Side-chain edits in a minibinder against a bacterial MIP18 family-like domain-containing protein

Target, a bacterial MIP18 family-like domain-containing protein: MMKEKIIEQLRYVIDPELGINVVDLGLIYDININEGNVFILMTLTTPGCPLHDSIVGGVKRALADIEGIKDIDVQITWNPPWTPERMSDEALRQLGHR

Starting minibinder: GAEYRELDPADQEIAEEALQALLRGGGRATVFFYRAMIRAFERSARSGRRVFEAMLRLARRRGVSPSLLEEAERFYRWERRRAARR

Predicted structure:
């Protein structure tokens, strides 16, 4: 399914400060797909992160080759604020080793 | 609670990391504070507790707001429970 393919591609998008992918960090709040138009609602671990544009660009590039996608819109939100409870067990393990 | 001076050097380094994360986090306990807690509990349950207690005393002396300290304590309790399951 297209949503599953999107999630798998997002696992290649790395927060360069933390070295952990955006899915495992719990940064993806919502994925909406309507007739090939993809909307990604996501956040960052720190407000005002200077890597904002890099991460958004990485998301768009990671999804660019998925068949059936016509357009990709990425929106950053701070509500709700990110918390570590959103991290996977794998992300928590990686964070402790950094 | 534990005093900073009583910590071994590795725990002191982590306590300093945790304190700086609170001071630089723009009024929020950020992922960098949580990283410090994970690192402390990876050393041992005792290190986790002592690091947090020492950091908390330093943060109070520095005037860190009660709401930020409450957020930091929520992260600490969450990691303490997670570490205990290992």
């Amino acid at each position: 399914m297209m949503k599953e393919k999107i999630i798998e591609q997002l696992r290649y998008v790395i927060d360069p400060e933390l070295g952990i992918n955006v899915v495992d960090l719990g940064l993806i709040y919502d994925i909406n797909i309507n007739e090939g138009n993809v909307f990604i609602l996501m956040t960052l671990t720190t407000p005002g992160c200077p890597l904002h544009d890099s991460i958004v660009g990485g998301v768009k590039r990671a999804l660019a080759d998925i068949e059936g996608i016509k357009d990709i819109d990425v929106q950053i939100t701070w509500n709700p604020p990110w918390t570590p409870e959103r991290m996977s067990d794998e992300a928590l393990r990686q964070l402790g080793h950094r | 609670g534990a005093e900073y001076r009583e910590l071994d050097p590795a725990d002191q380094e982590i306590a300093e990391e945790a304190l700086q994360a609170l001071l630089r986090g723009g009024g929020r306990a950020t992922v960098f504070f949580y990283r410090a807690m994970i690192r402390a509990f990876e050393r041992s349950a005792r290190s986790g507790r002592r690091v947090f207690e020492a950091m908390l005393r330093l943060a109070r002396r520095r005037g860190v707001s009660p709401s930020l300290l409450e957020e930091a304590e929520r992260f600490y309790r969450w990691e303490r429970r997670r570490a205990a399951r290992r």

All structures and binding effects here are model predictions, and experiments might show something different.

Round 1. The edit was Arg82 to Leu in helix 4 of the binder, where the arginine rested against the target's Leu92. Computed binding went down relative to the starting design, and the edit was dropped. The variant could not be placed reliably on the target. Although leucine seems a natural partner for another leucine, this position may have needed arginine's reach or charge.

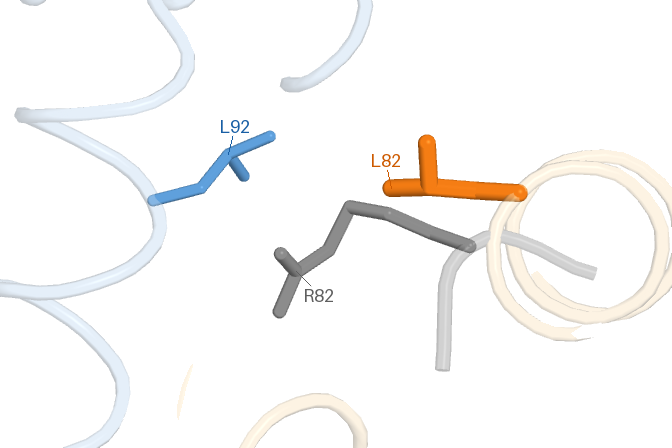
Binder Arg82 to Leu beside target Leu92, with the old side chain gray, the new one orange and the target blue. These views use one predicted model apiece and draw its polar contacts as dashes; the text counts only contacts that most of the models share.

Round 2. Val31 to Arg changed a residue in binder helix 2 that nestled among the target's Leu18, Thr45, Trp82 and Leu95. The variant was inferior by the score to the starting design and had no dependable bound arrangement. A long, charged side chain probably suited this mostly nonpolar patch poorly.

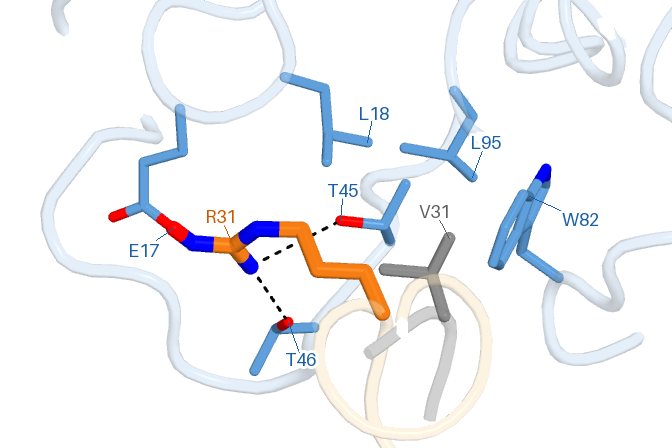
Binder Val31 to Arg, with target residues including Leu18, Thr45, Trp82 and Leu95.

Round 3. In binder helix 4, Trp78 to Met replaced a ring system that lay against the target's Glu85 and Leu92. Computed binding went up, making this the best design so far. The methionine touched target Pro84 and Glu85, while binder Arg28 gained target Pro47 and binder Phe75 gained target Thr83. A slimmer, flexible side chain may have let the neighboring surfaces settle together.

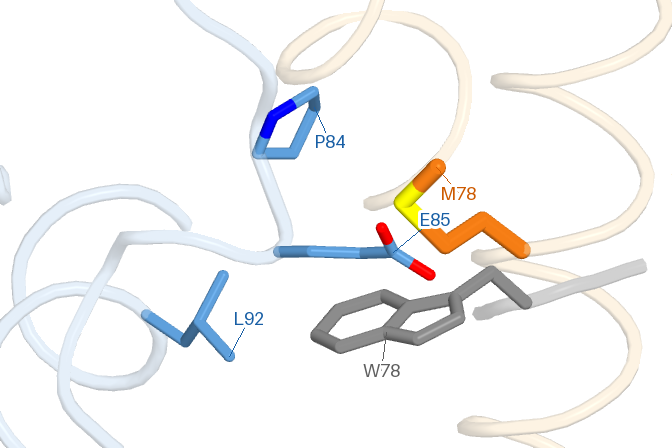
Binder Trp78 to Met, with target Pro84, Glu85 and Leu92.

Round 4. With Met78 carried forward, the edit was Phe75 to Leu, at a helix 4 position touching the target's Thr83 and Pro84. Computed binding went down sharply, and no clear placement on the target emerged. With the rest of the binder as it stood, the smaller leucine may have been unable to replace the ring's packing.

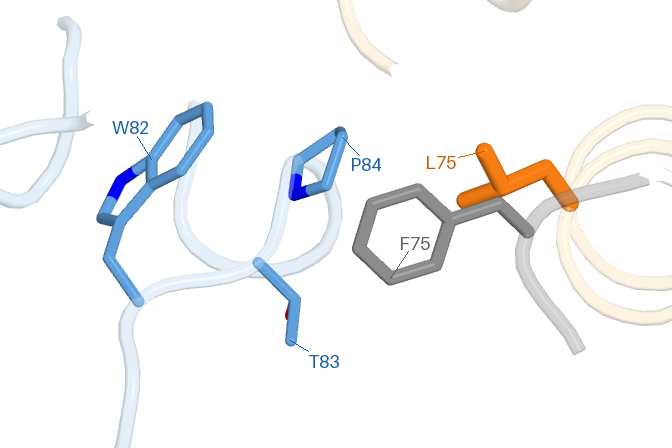
Binder Phe75 to Leu, with target Trp82, Thr83 and Pro84.

Round 5. Gly27 to Pro altered the binder loop before helix 2, where the glycine made no consistent target contact. By the score, the result was far inferior to the best design so far, and its position on the target was uncertain. Lost contacts did not explain this. Proline restricts the backbone, which may have disturbed the fit with the surrounding residues unchanged.

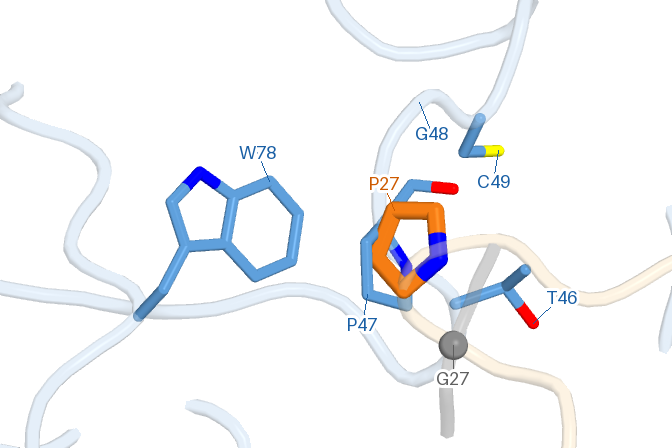
Binder Gly27 to Pro, overlaid on the earlier design's pose, near target Thr46, Pro47, Gly48 and Cys49.

Round 6. In the same loop, Arg28 to Leu replaced a side chain that leaned on the target's Pro47 and Pro81. Computed binding went down, so the round 3 design stayed. The binder shifted, bringing Leu28 against target Glu17 and Thr46. Binder Val31, Ile38 and Phe75 gained target Pro84, Leu92 and Glu85, respectively, while binder Thr30, Val31 and Phe32 lost target Thr46, Thr45 and Glu17. The new packing apparently did not repay what was lost.

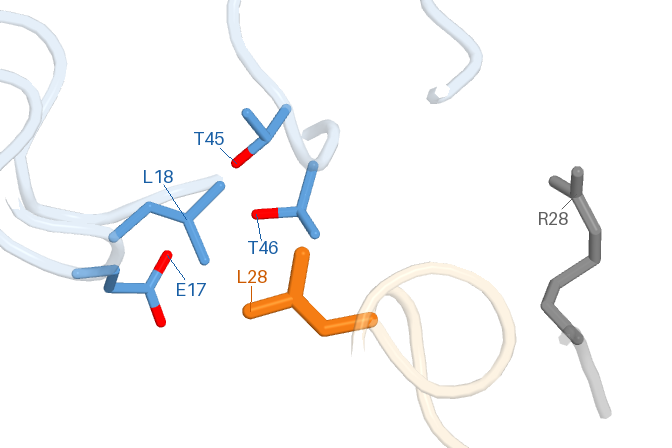
Binder Arg28 to Leu, with the old binder overlaid on the new pose, near target Glu17, Leu18, Thr45 and Thr46.

Round 7. The edit was Arg35 to Leu in binder helix 2, where the arginine touched the target's Leu95 and sat near the target's similarly charged Arg98. Computed binding went down steeply, leaving no trustworthy model of the complex. Any relief from charge repulsion seems to have been outweighed, perhaps because arginine's long stem could pack while its tip stayed in water.

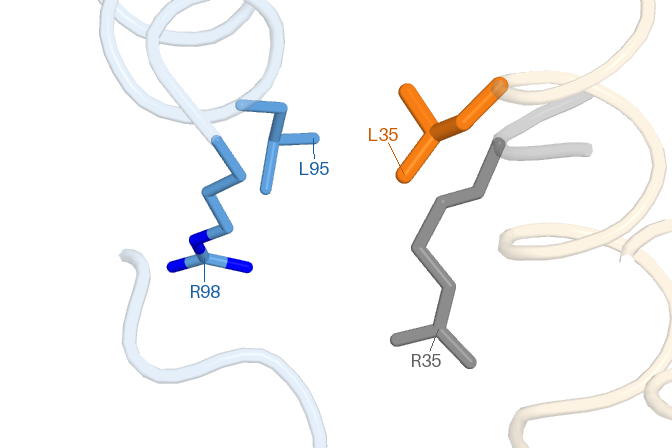
Binder Arg35 to Leu, with target Leu95 and Arg98.

Round 8. Three binder edits came together: Arg28 to Gly, Thr30 to Ile and Met55 to Leu. The loop arginine had touched target Pro47 and Pro81, the helix 2 threonine had touched target Thr46, and the helix 3 methionine had no regular target partner. This variant was far inferior by the score and could not be positioned with confidence. A looser loop or a bulkier residue 30 could have contributed, but no edit was isolated.

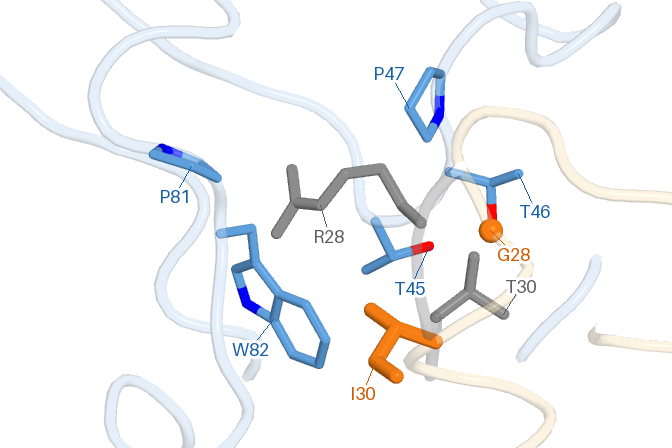
Binder Arg28 to Gly and Thr30 to Ile, overlaid on the earlier design's pose, near target Thr46, Pro47 and Pro81.

Round 9. This round combined Phe32 to Tyr, Tyr34 to Trp and Phe75 to Ser. In binder helix 2, Phe32 had met target Glu17 and Leu18, and Tyr34 had met target Pro84 and Leu92. Binder Phe75 had covered target Thr83 and Pro84. Computed binding went far down, with no reliable bound structure. Enlarging two rings while removing a third may have spoiled the fit, though their shares could not be separated.

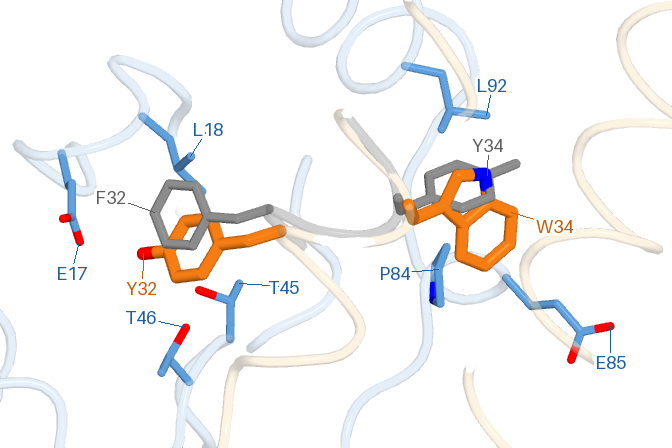
Binder Tyr34 to Trp and Phe32 to Tyr, overlaid on the earlier design's pose, near target Glu17, Leu18, Pro84 and Leu92.

Round 10. Val31 to Leu, Arg35 to Glu and Glu42 to Gln all lay in binder helix 2. The valine had contacted target Leu18, Thr45, Trp82 and Leu95, the arginine had touched target Leu95, and the glutamate had only grazed target Gly96. The combination proved far inferior by the score, and its contacts were uncertain. Crowding at position 31 or lost packing at position 35 may have outweighed any attraction to target Arg98.

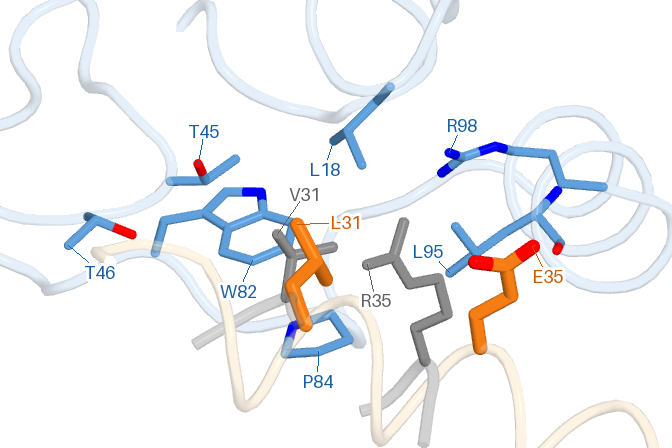
Binder Val31 to Leu and Arg35 to Glu, near target Leu18, Trp82, Leu95 and Arg98.

Round 11. The binder edits were Arg28 to Tyr, Phe32 to Asn and Phe75 to Glu. On the target, the arginine had touched Pro47 and Pro81, the first phenylalanine Glu17 and Leu18, and the second Thr83 and Pro84. Computed binding went down heavily, and the round 3 design remained the best design so far. No convincing complex emerged, possibly because two nonpolar rings gave way to polar groups that are costly to bury, although the tyrosine could also have mattered.

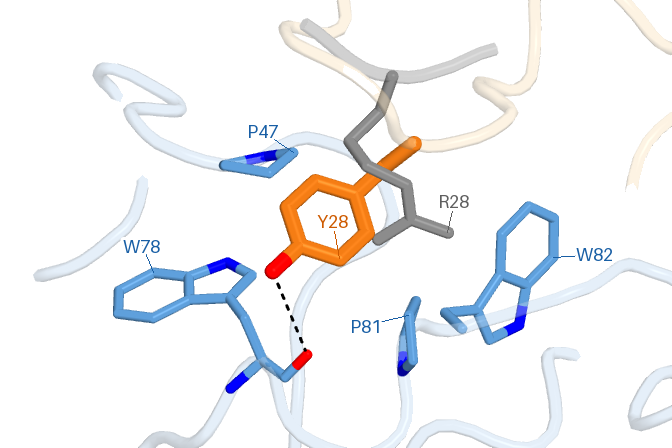
Binder Arg28 to Tyr, with target Pro47, Trp78, Pro81 and Trp82.

Round 12. Gly27 to Pro, Arg28 to Leu and Phe75 to Leu were made together. In the binder loop, the glycine had no lasting contact and the arginine met target Pro47 and Pro81; the helix 4 phenylalanine met target Thr83 and Pro84. Computed binding went up, and all three edits were kept. The binder shifted so that Pro27 rested on target Thr46, Leu28 brushed target Thr45 and Thr46, and Leu75 touched target Pro84. Binder Val31 exchanged target Thr45 for Pro84, binder Ile38 gained target Leu92, and binder Arg74 formed a salt bridge with target Glu85. Binder Thr30 and Phe32 lost target Thr46 and Glu17, respectively. Each edit alone had been inferior by the score on the same parent, so the shifted arrangement probably paid off through their cooperation.

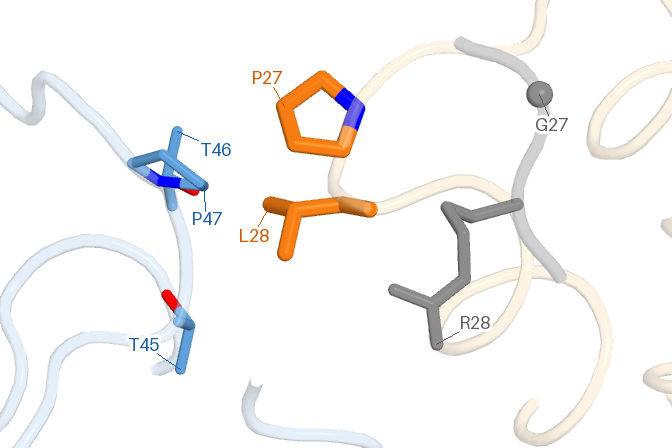
Binder Arg28 to Leu and Gly27 to Pro, with the old binder overlaid on the new pose, near target Thr45, Thr46 and Pro47.

Round 13. Glu71 to Gln removed a negative charge from binder helix 4, at a position with no persistent target contact. The variant was superior by the score and became the best design so far. Glutamine made no persistent contact either, so direct contacts did not explain the gain. Less negative charge on the helix facing target Glu85 was one possible reason.

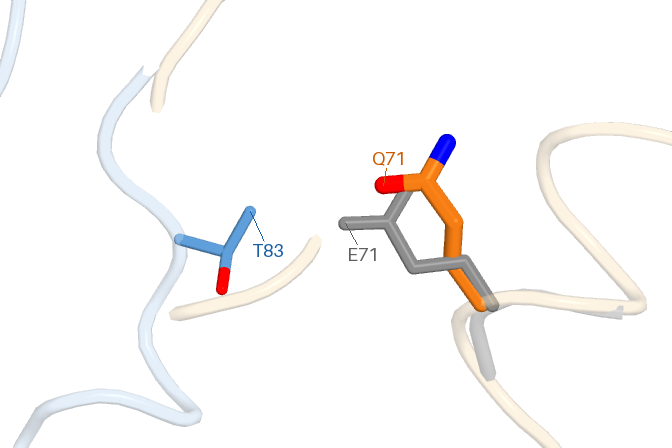
Binder Glu71 to Gln, with target Thr83.

Round 14. Tyr34 to Phe and Arg35 to Tyr in binder helix 2 were joined by Met78 to Asn in helix 4. The old residues had touched target Leu92, Leu95 and Glu85, respectively. Computed binding went down by a wide margin, and the edits were discarded. The binding geometry was unresolved. Losing Arg35 may have hurt, as in round 7, but either of the other edits could have contributed.

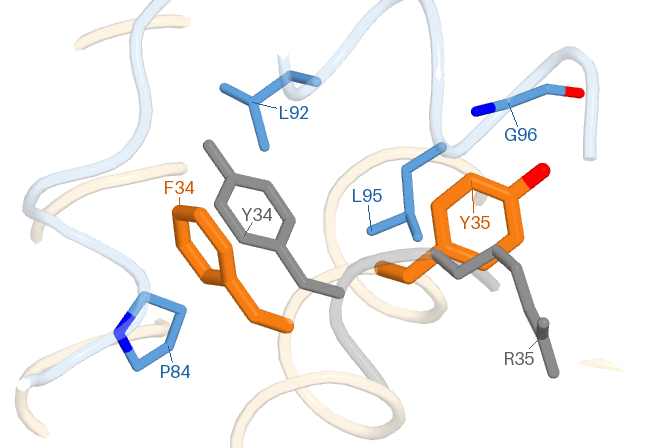
Binder Arg35 to Tyr and Tyr34 to Phe, with target Pro84, Leu92, Leu95 and Gly96.

Round 15. The edit was Tyr34 to Leu in binder helix 2, where the ring lay against target Leu92. Computed binding went up substantially, and the edit was carried forward. The leucine reached both Leu92 and Leu95 of the target. Binder Met78 also gained target Leu92, and binder Arg82 formed a salt bridge with target Asp89. A compact, branched side chain probably fitted the two target leucines better and allowed helix 4 to engage more fully.

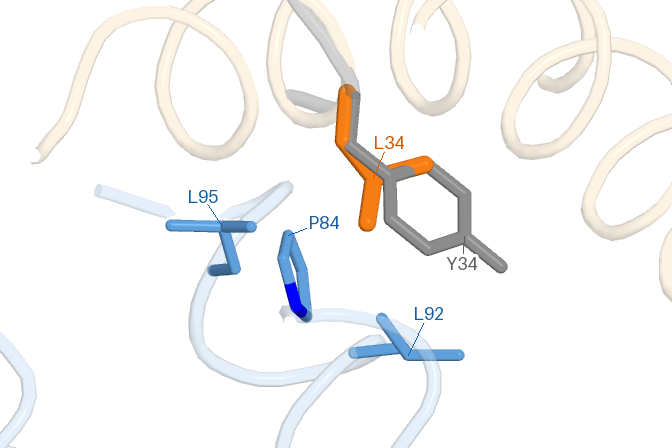
Binder Tyr34 to Leu, with target Pro84, Leu92 and Leu95.

Round 16. The binder received Val31 to Glu, Leu34 to Arg and Arg82 to Glu. The valine had touched target Leu18, Trp82, Pro84 and Leu95, and the leucine target Leu92 and Leu95. The arginine had paired with target Asp89 and leaned on target Leu92. Far inferior by the score, this variant was set aside. It had no credible placement, plausibly because two charges entered a nonpolar patch while a salt bridge became a repulsion.

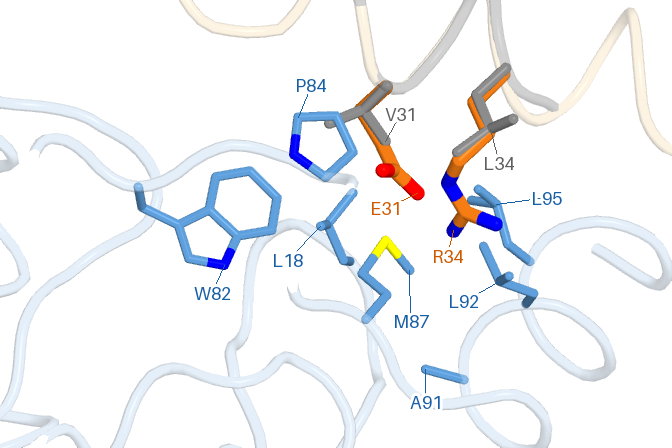
Binder Val31 to Glu and Leu34 to Arg, overlaid on the earlier design's pose, near target Leu18, Trp82, Pro84, Leu92 and Leu95.

The best design overall came from round 15 and carried Pro27, Leu28, Leu34, Gln71, Leu75 and Met78. It was far superior by the score to the start, and its interface was predicted with confidence.

Final minibinder: GAEYRELDPADQEIAEEALQALLRGGPLATVFFLRAMIRAFERSARSGRRVFEAMLRLARRRGVSPSLLEQAERLYRMERRRAARR

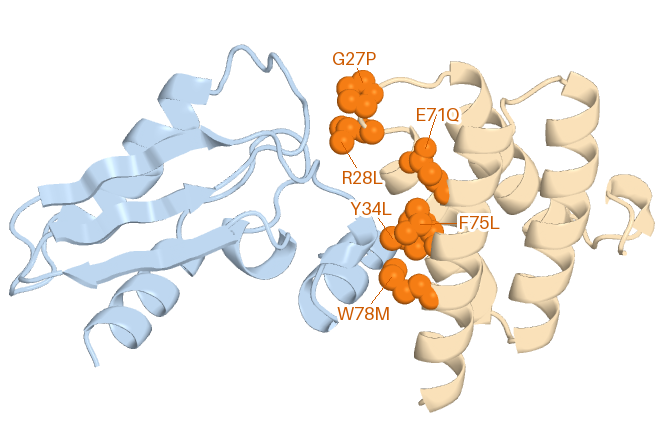
The final complex, with the target pale blue, the binder pale orange and side chains that differ from the start as orange spheres.

For this target, the predictions favored a center of compact nonpolar side chains on binder helix 2. Val31 sat among target Leu18, Trp82, Pro84 and Leu95, while binder Leu34 and Ile38 covered target Leu92 and Leu95. Beside them, binder Arg35 lay on target Leu95, and binder Arg39 hydrogen-bonded to the backbone of target Gly96 and Arg98.

On binder helix 4, the predictions favored flexible Met78 against target Glu85 and Leu92, and neutral Gln71. Binder Arg74 and Arg82 supplied positive partners for target Glu85 and Asp89. Binder Pro27, Leu28 and Leu75 were favored as a set, though none was favored singly. The changes to avoid were charge at binder position 31 and replacement of Arg35 or Arg82. On the weaker evidence of combined edits, the predictions also argued against extra bulk at 31, tryptophan or arginine at 34, and polar side chains at 75.